# Mutating a nanobody against an archaeal integrase

The target is an archaeal integrase, or possibly one domain of it.

Target sequence: MIREFPEPLRSEVKRFLLERADRVRSEEARRNYLKVAKSLARLAGIRSLTELNRETYFRWKRVLVSEDISDFTLKAYTQYVKALIR

The binder is a nanobody (VHH) of 120 residues.

Starting sequence: QVQLQESGGGLVQAGGSLRLSCAASGSTSGIISMGWYRQAPGKQRELVAAISRRGRTQYANSVKGRFTISRDNAANTVYLQMNSLKPEDTAVYYCNVILKLNDTRYLWYWGQGTQVTVSS

Backbone model:
């Protein structure tokens, strides 16, 4: 089953990546931004980057830390989300 | 479907300690995280501490080193040990649980809140 990547979030993240194409050059980093953005929708129910704030960030993080992921992956995901907030 | 019973709040002098407890009952098998939020007058509700089913913890920067969250999985109970309390810790403290229904649905349950007042 294909998981939803809702609009306007999908378009907003793609625009973010286009605007930073000179700084986010690796295909892996671009994929990770998209993967992390999808997790914001799935775990925290956000549908737009404008909904991403301190409260929704911690909602997302509380669900994320309940997953069976490494501390390294958790830290990486957190850094990507913080970049999206800026 | 999930009921939360909070206890342990009260009045304490700065430098003192309190221990909050919250017991979850009802349909508790899907609980993936338990935690504490607080809300001071005129401020937004903020996360204080959370603990996952597997024991992974999170803390607000303002309470790190002073507060400790722990969980008794058999009792479905979460505790918040609050040491070195400051007047700025004064707030209503809310127990919260996250229940996972499926991969795309999470339910958030809240307690009624317990007052913590730290006097100087």
């Amino acid at each position: 089953m294909i998981r939803e990547f809702p609009e306007p979030l999908r378009s907003e993240v793609k625009r973010f990546l286009l605007e930073r194409a000179d700084r986010v050059r690796s295909e892996e980093a671009r994929r990770n931004y998209l993967k992390v953005a999808k997790s914001l929708a799935r775990l925290a129910g956000i549908r737009s980057l404008t909904e991403l704030n301190r409260e929704t960030y911690f909602r997302w993080k509380r669900v994320l830390v309940s997953e069976d992921i490494s501390d390294f992956t958790l830290k990486a995901y957190t850094q990507y989300v913080k970049a999206l907030i800026r | 479907q999930v009921q939360l019973q909070e206890s342990g709040g009260g009045l304490v002098q700065a430098g003192g300690s309190l221990r909050l407890s919250c017991a979850a009952s009802g349909s508790t098998s899907g609980i993936i995280s338990m935690g504490w939020y607080r809300q001071a007058p005129g401020k937004q509700r903020e996360l204080v501490a959370a603990i996952s089913r597997r024991g992974r913890t999170q803390y607000a920067n303002s309470v790190k080193g002073r507060f400790t969250i722990s969980r008794d999985n058999a009792a479905n109970t979460v505790y918040l040990q609050m040491n070195s309390l400051k007047p700025e810790d004064t707030a209503v403290y809310y127990c919260n649980v996250i229940l996972k229904l499926n991969d795309t649905r999470y339910l958030w349950y809240w307690g009624q809140g317990t007052q913590v007042t730290v006097s100087s």

The site is mostly helical and includes target Leu43, Phe58, Arg59, Arg62, Val63, Val65, Ser66 and Asp71, with Glu67 to Ser70 in a loop. Numbering runs sequentially along each chain and follows no antibody scheme. All structures and outcomes here are computed, and none has been tested experimentally.

Every mutation is in the binder. Each variant is built on, and compared with, the incumbent: the leading design at that point, initially the starting sequence.

## Ile32Phe and Ser33Lys

What follows from enlarging two neighbouring CDR1 residues?

Result: The modelled interface deteriorates sharply. Ile32 lies against target Ser66 and hydrogen-bonds to it through the backbone, while Ser33 hydrogen-bonds to target Arg62. The variant cannot be placed reliably. Lysine may be repelled by the arginine, but its effect is not separated from the phenylalanine's.

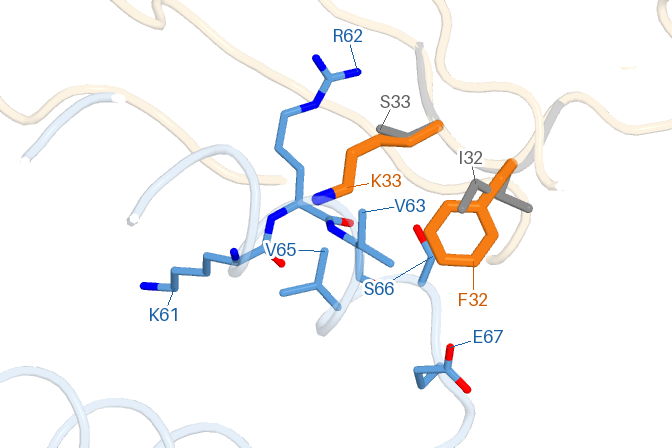
Ser33Lys and Ile32Phe are overlaid on the earlier pose near target Arg62 and Ser66, with old side chains gray, new ones orange and target residues blue. Here and below, any dashes link polar atoms that lie close in one sampled model; the text follows the consensus of the predictions, so the two can differ.

## Gly35Thr and Tyr106Trp

How does added bulk in CDR1 and CDR3 affect the design?

Result: A large loss is predicted. Gly35 only grazes target Arg62, and Tyr106 covers target Leu43 and Val63. The variant's binding position is uncertain, and either larger residue could be causing crowding.

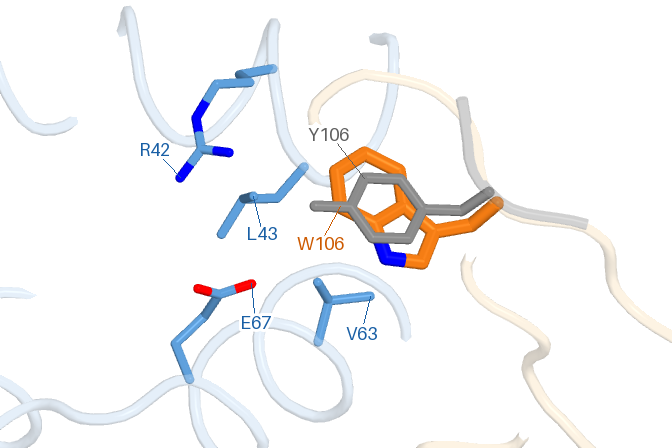
Tyr106Trp is shown with target Arg42, Leu43, Val63 and Glu67.

## Ala50Arg, Gln58Leu, Ile98Phe and Tyr106Phe

What happens when CDR2 and CDR3 change together?

Result: The combination is predicted to be strongly deleterious. Binder Ala50, Gln58 and Ile98 all touch target Arg62, and Tyr106 sits on the adjacent hydrophobic patch. No dependable complex emerges. An arginine next to Arg62 is a plausible culprit, though no mutation is isolated.

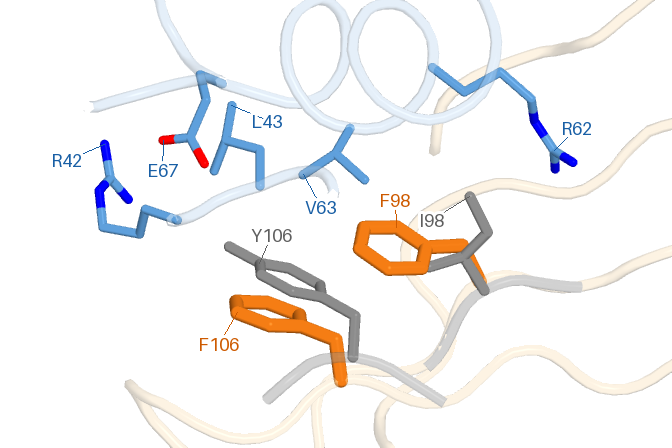
Tyr106Phe and Ile98Phe are overlaid on the earlier pose near target Leu43, Arg62 and Val63.

## Arg56Phe

What does swapping a CDR2 charge for an aromatic ring do?

Result: The mutation is predicted to be about neutral, and the incumbent stays. Arg56 touches target Val65, hydrogen-bonds to the backbones of Val65 and Ile69, and forms a salt bridge with Asp71. Phenylalanine gives up the polar bonds and rests against target Val65 and Leu74, while binder Ser52 and Gln58 lose some packing. Hydrophobic contact seems to roughly repay what is lost.

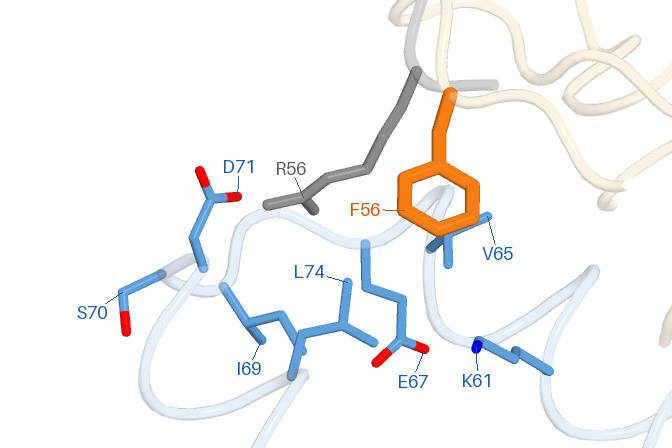
Arg56Phe is shown with target Val65, Ile69, Asp71 and Leu74.

## Ser33Lys, Ala50Glu, Ser52Ala and Ile98Asn

How does a shift in polarity across all three CDRs fare?

Result: It is predicted to weaken binding greatly. Binder Ser33, Ala50 and Ile98 surround target Arg62, and Ser52 meets target Ser66. Glutamate could in principle pair with the arginine, but it arrives with a lysine and without isoleucine's hydrophobic surface. With no trustworthy placement, the cause stays open.

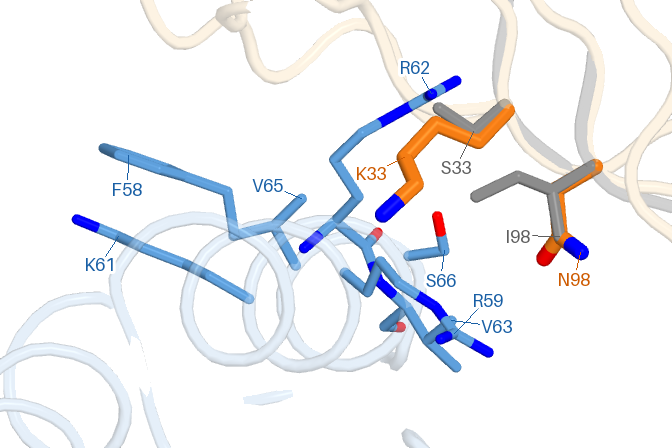
Ser33Lys and Ile98Asn are overlaid on the earlier pose near target Arg62, Val63 and Ser66.

## Asp103Trp

What is the effect of replacing a CDR3 acid with tryptophan?

Result: The modelled interface is essentially as good as before, and the mutation is not kept. Asp103 hardly reaches target Arg42, whereas tryptophan lies against it. Aromatic rings often pair well with arginine, yet the added contact brings no clear benefit here.

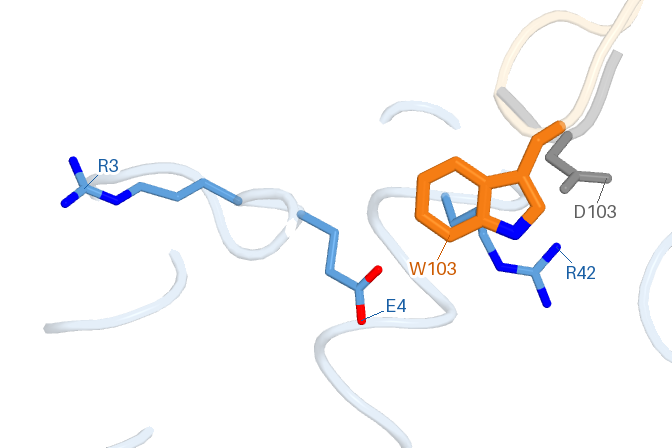
Asp103Trp is shown with target Arg3, Glu4 and Arg42.

## Arg56Pro, Gln58Leu, Ile98Met and Tyr106Arg

What comes of these replacements in CDR2 and CDR3?

Result: The modelled interface deteriorates severely, and the new contacts cannot be read with confidence. Proline cannot reproduce Arg56's bonds to target Ile69 and Asp71, and Arg106 would bring charge to target Leu43 and Val63. Either may contribute, as may the mutations at binder positions 58 and 98, which both border target Arg62.

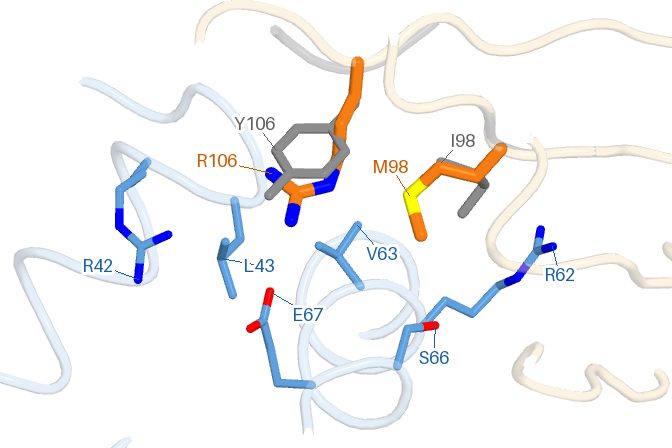
Tyr106Arg and Ile98Met are overlaid on the earlier pose near target Leu43, Arg62 and Val63.

## Ile32Val and Ser52Thr

What happens when CDR1 loses a methyl group and CDR2 gains one?

Result: The modelled interface improves, and this variant becomes the incumbent. Val32 still touches target Ser66, though without the backbone hydrogen bond. Thr52 keeps serine's contact with Ser66 and also reaches target Val65, which suits its extra methyl group. Binder Arg54 gains packing against target Asp68, while Gln58 leaves target Arg62. The credit belongs to the pair.

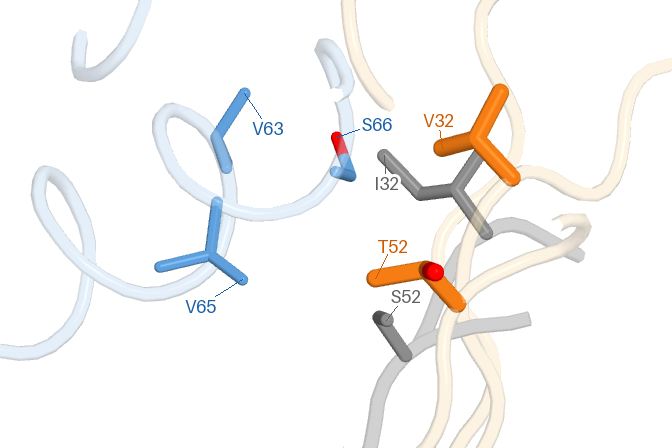
Ser52Thr and Ile32Val are shown with target Val63, Val65 and Ser66.

## Ser33Tyr and Asn96Trp

How do aromatics compare with small polar residues in CDR1 and CDR3?

Result: The predicted loss is large. Ser33 and Asn96 both hydrogen-bond to target Arg62, and the variant has no convincing bound position. Two large rings probably cannot fit where those short side chains do.

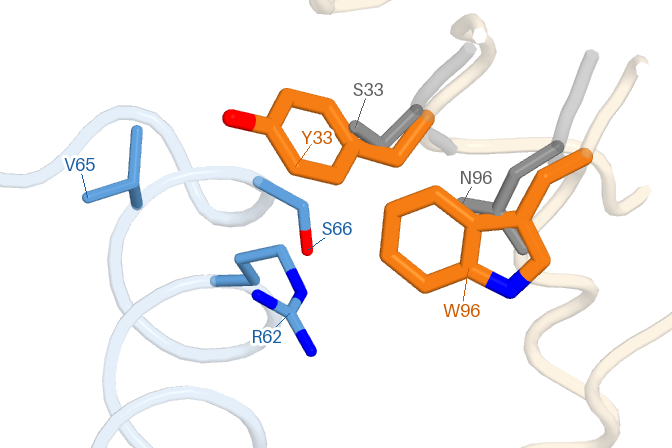
Ser33Tyr and Asn96Trp are shown with target Arg62, Val65 and Ser66.

## Gly35Phe

What does a ring do in place of this CDR1 glycine?

Result: This mutation alone is predicted to be strongly deleterious. Phenylalanine presses against target Arg62, which glycine scarcely touches. However, binder Ser33 switches its hydrogen bond from Arg62 to target Ser66, Ala50 loses Arg62, and Thr52 loses Ser66. The ring appears to disrupt its neighbours, suggesting that glycine provides needed room. The earlier loss with Thr35 is consistent with this.

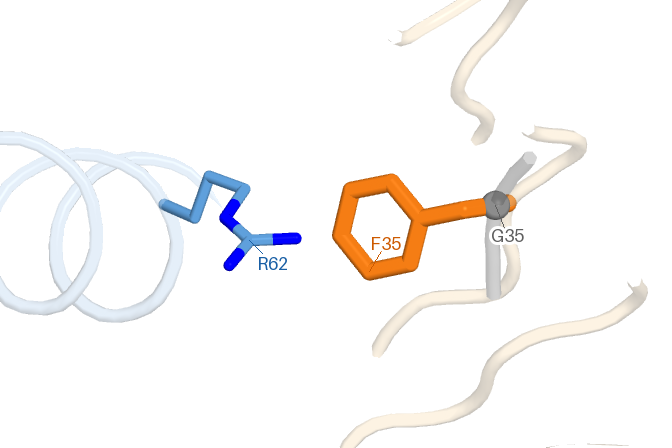
Gly35Phe is shown with target Arg62.

## Gln58Trp

How does tryptophan fare at this CDR2 position?

Result: It is predicted to weaken binding. Binder Gln58 rests against target Val65, and tryptophan trades that contact for one with target Phe58. The broad ring may be unable to occupy the spot beside Val65, and the aromatic pairing apparently does not compensate.

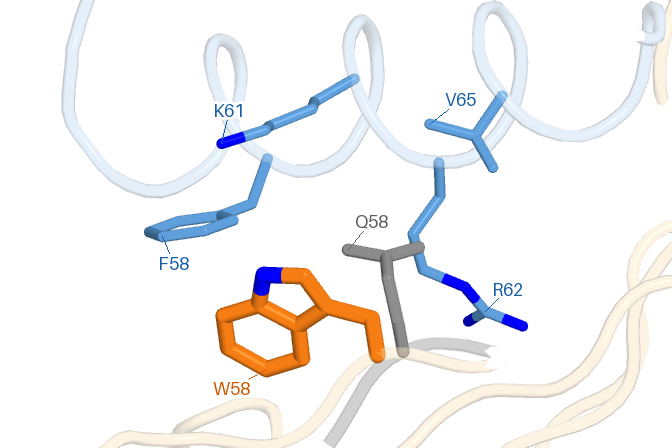
Gln58Trp is shown with target Phe58, Lys61, Arg62 and Val65.

## Ser33Gln and Trp108Val

What if a CDR1 side chain grows while one in CDR3 shrinks?

Result: The modelled interface deteriorates greatly, leaving the binder's position unclear. Ser33 hydrogen-bonds to target Arg62, and Trp108 now spans target Arg59, Arg62 and Val63. Glutamine may be too long, while valine offers neither a broad surface nor a charge to the arginines. Their effects cannot be separated.

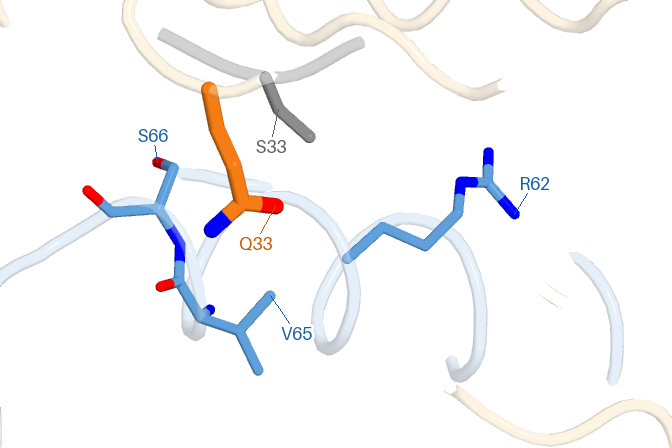
Ser33Gln is shown with target Arg62, Val65 and Ser66.

## Val32Ile, Thr52Ser, Asp103Ile and Tyr106Lys

What results from two reversions combined with two CDR3 mutations?

Result: The variant shows a predicted loss. Ile32 only brushes target Ser66, and Ser52 no longer reaches target Val65. Ile103 lacks the backbone hydrogen bond that Asp103 makes to target Arg42 in the incumbent. Lys106 keeps target Val63 but loses tyrosine's contact with Leu43 and hydrogen bond to Glu67. Contact thins at every mutated position, so the cost may be shared.

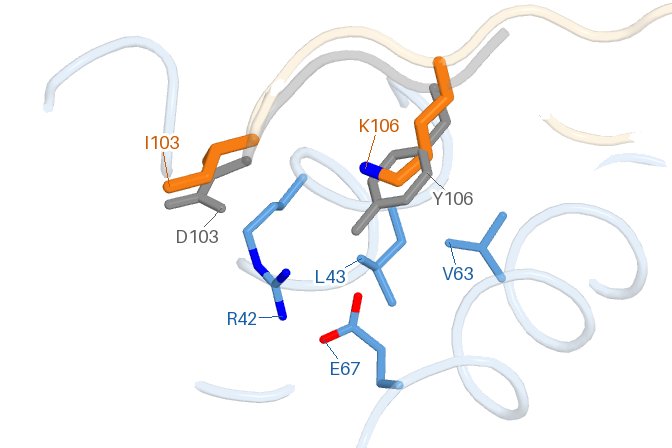
Tyr106Lys and Asp103Ile are shown with target Arg42, Leu43, Val63 and Glu67.

## Ser33Asn, Gln58Leu, Asp103Trp and Tyr106Phe

How does this set, spread over all three CDRs, perform?

Result: It is predicted to strengthen binding, and all four mutations pass into the new incumbent. Where serine bonds only to target Arg62, Asn33 lies against that residue and hydrogen-bonds to its side chain, its backbone and target Ser66. Leu58 extends glutamine's contact with target Val65 to Lys61 and Arg62, whose long aliphatic stems suit leucine.

Trp103 keeps the backbone bond to target Arg42 and settles against Arg42 and Arg3. Phe106 retains target Leu43 and Val63 but drops the bond to Glu67, which gains a salt bridge with binder Lys100. No single mutation can claim the gain: Trp103 was neutral alone, and Leu58 and Phe106 both appeared in an earlier predicted loss.

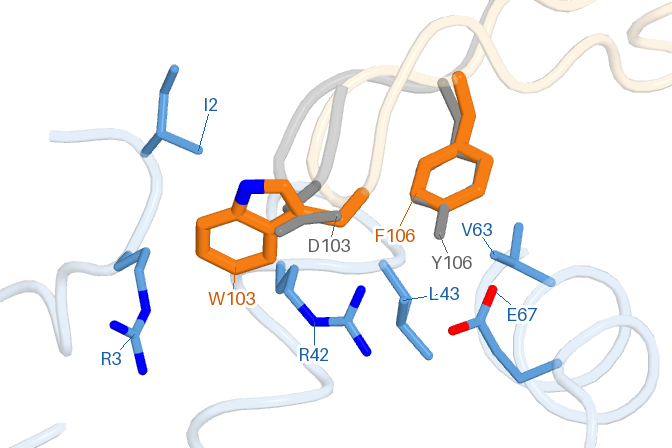
Tyr106Phe and Asp103Trp are shown with target Arg3, Arg42, Leu43, Val63 and Glu67.

## Asn33Val, Trp103Pro, Thr104Asn and Phe106Val

What is the effect of valine in CDR1 alongside a reworked CDR3?

Result: A large loss is predicted, with no reliable bound structure. Valine cannot make Asn33's side-chain hydrogen bonds to target Arg62 and Ser66. The CDR3 mutations also replace the residues covering target Arg42, Leu43 and Val63, so both polar and hydrophobic contacts probably suffer.

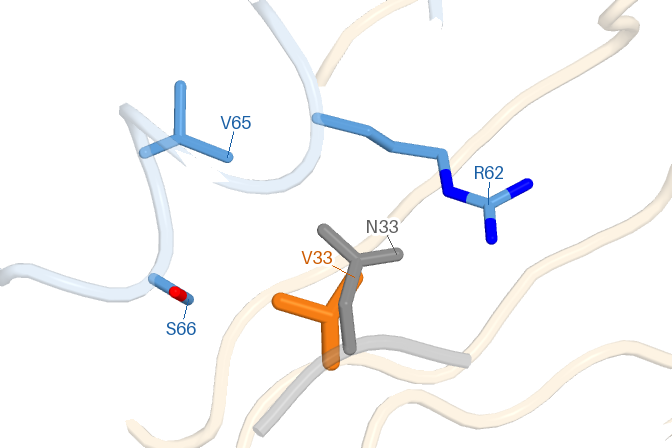
Asn33Val is shown with target Arg62, Val65 and Ser66.

## Asn33Asp, Leu58Gly, Trp103Phe and Phe106Leu

How does an acid in CDR1 combine with smaller residues in CDR2 and CDR3?

Result: The modelled interface deteriorates markedly, and the binder cannot be located with confidence. Aspartate might attract target Arg62, but lacks asparagine's side-chain hydrogen-bond donor. Glycine removes the side chain lying across target Lys61, Arg62 and Val65, and the CDR3 replacements offer less surface to target Arg42 and Leu43. Aspartate's own effect remains unknown.

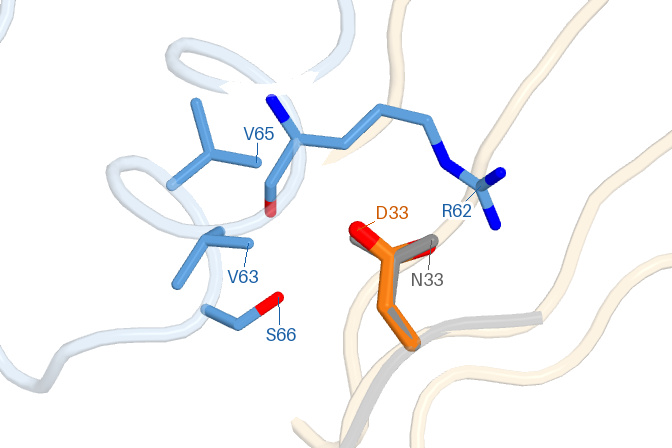
Asn33Asp is overlaid on the earlier pose near target Arg62, Val63, Val65 and Ser66.

## Trp108Asp

What does exchanging a CDR3 tryptophan for an acid do?

Result: The mutation is predicted to be beneficial and joins the incumbent. Trp108 lies against target Arg59 and Arg62. Aspartate gives up Arg62 but stays against Arg59 and forms a salt bridge with it. Binder Ile98 also reaches Arg59, and Asn96 gains a backbone hydrogen bond with Arg62, while Arg56 loses its bond to the backbone of target Val65. Complementary charge seems to serve better than bulk here, which also fits the earlier loss involving uncharged Val108.

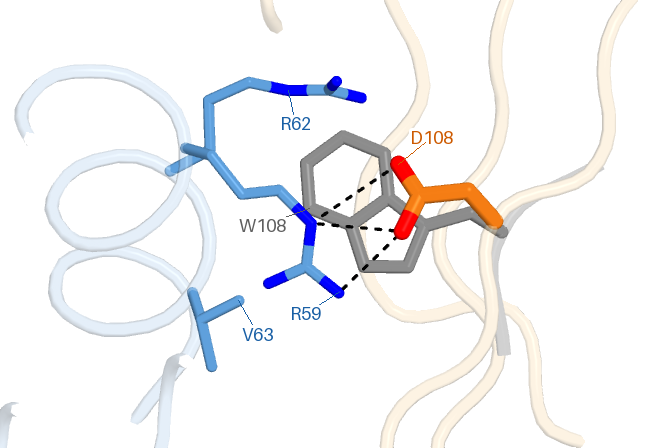
Trp108Asp is shown with target Arg59, Arg62 and Val63.

## Asn33Val, Thr52Ser, Trp103Glu and Phe106Val

How do two valines, a serine and a glutamate fare across the CDRs?

Result: They are predicted to weaken binding greatly. Val33 loses the hydrogen bonds to target Arg62 and Ser66, and Ser52 loses target Val65. Glu103 hardly meets target Arg42 despite its opposite charge, and forfeits tryptophan's bond to target Glu4. Val106 only skims target Leu43 and Val63. Binder Asp108 gains a salt bridge with target Arg62, apparently too little to offset these losses.

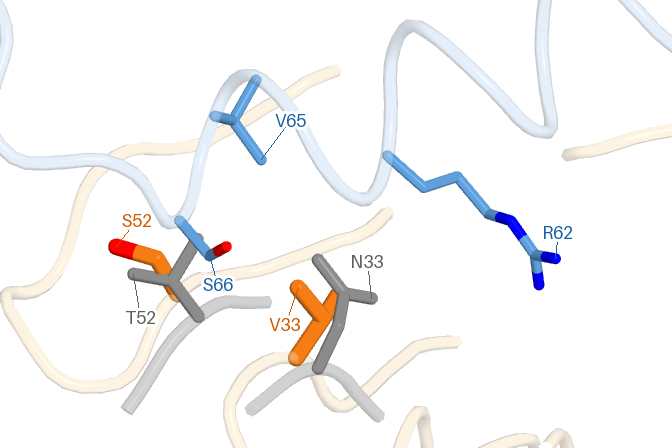
Asn33Val and Thr52Ser are shown with target Arg62, Val65 and Ser66.

## Thr52Glu, Arg56Tyr, Ile98Trp and Asp108Tyr

What follows from adding an acid and three aromatics to CDR2 and CDR3?

Result: The set is predicted to be strongly deleterious and yields no credible placement. The tyrosines cannot form the salt bridges to target Asp71 and Arg59, although aromatics were tolerated at both binder positions before. Glutamate beside target Val65, or tryptophan crowding target Arg62, may matter more, but neither is isolated.

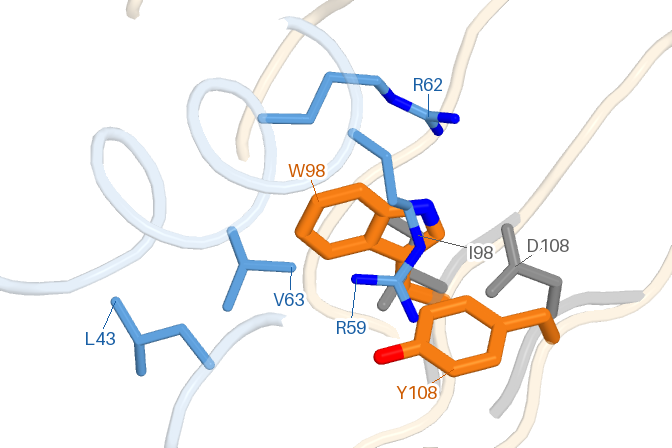
Ile98Trp and Asp108Tyr are overlaid on the earlier pose near target Arg59, Arg62 and Val63.

## The final design

The best design overall carries Ile32Val, Ser33Asn, Ser52Thr, Gln58Leu, Asp103Trp, Tyr106Phe and Trp108Asp. Its interface is predicted with confidence and represents a large modelled gain over the start.

Final sequence: QVQLQESGGGLVQAGGSLRLSCAASGSTSGIVNMGWYRQAPGKQRELVAAITRRGRTLYANSVKGRFTISRDNAANTVYLQMNSLKPEDTAVYYCNVILKLNWTRFLDYWGQGTQVTVSS

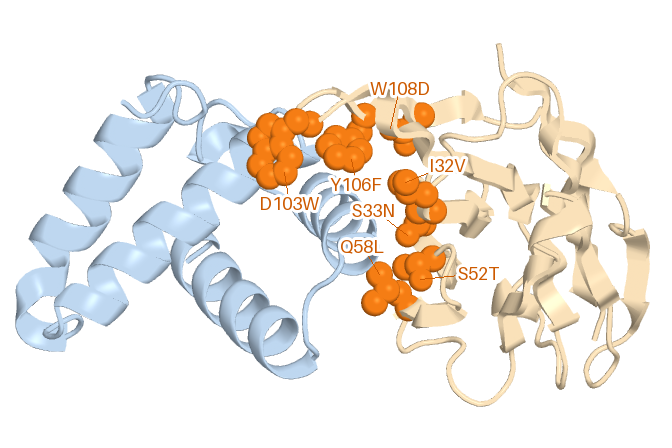
The final complex has the target in pale blue, the binder in pale orange and the side chains that differ from the start as orange spheres.

## What this target wants from a binder

The predictions favor a close, uncrowded fit around target Arg62. Binder Asn33, Tyr37 and Asn96 supply hydrogen bonds, Leu47, Ala50, Leu58 and Ile98 supply nonpolar walls, and Gly35 appears to leave room. Position 33 seems to suit a short, neutral, polar residue, since only serine and asparagine appear there in any incumbent.

Beside this centre, the predictions favor compact Val32 and Thr52 against target Ser66, with Thr52 and Leu58 covering target Val65, and a ring such as Phe106 over target Leu43 and Val63. These preferences come from combined mutations and are less certain individually.

The clearest single predicted gain is an acid at binder position 108, facing target Arg59. Further salt bridges join binder Arg45, Arg54, Arg56 and Lys100 to target Glu55, Asp68, Asp71 and Glu67, respectively. Positions 56 and 103 look more permissive, each accepting an aromatic with little predicted change.

The predictions argue most directly against phenylalanine at binder position 35 and tryptophan at 58. More tentatively, they disfavor added bulk or positive charge around target Arg62, and replacing the ring at binder position 106 with a small or charged side chain.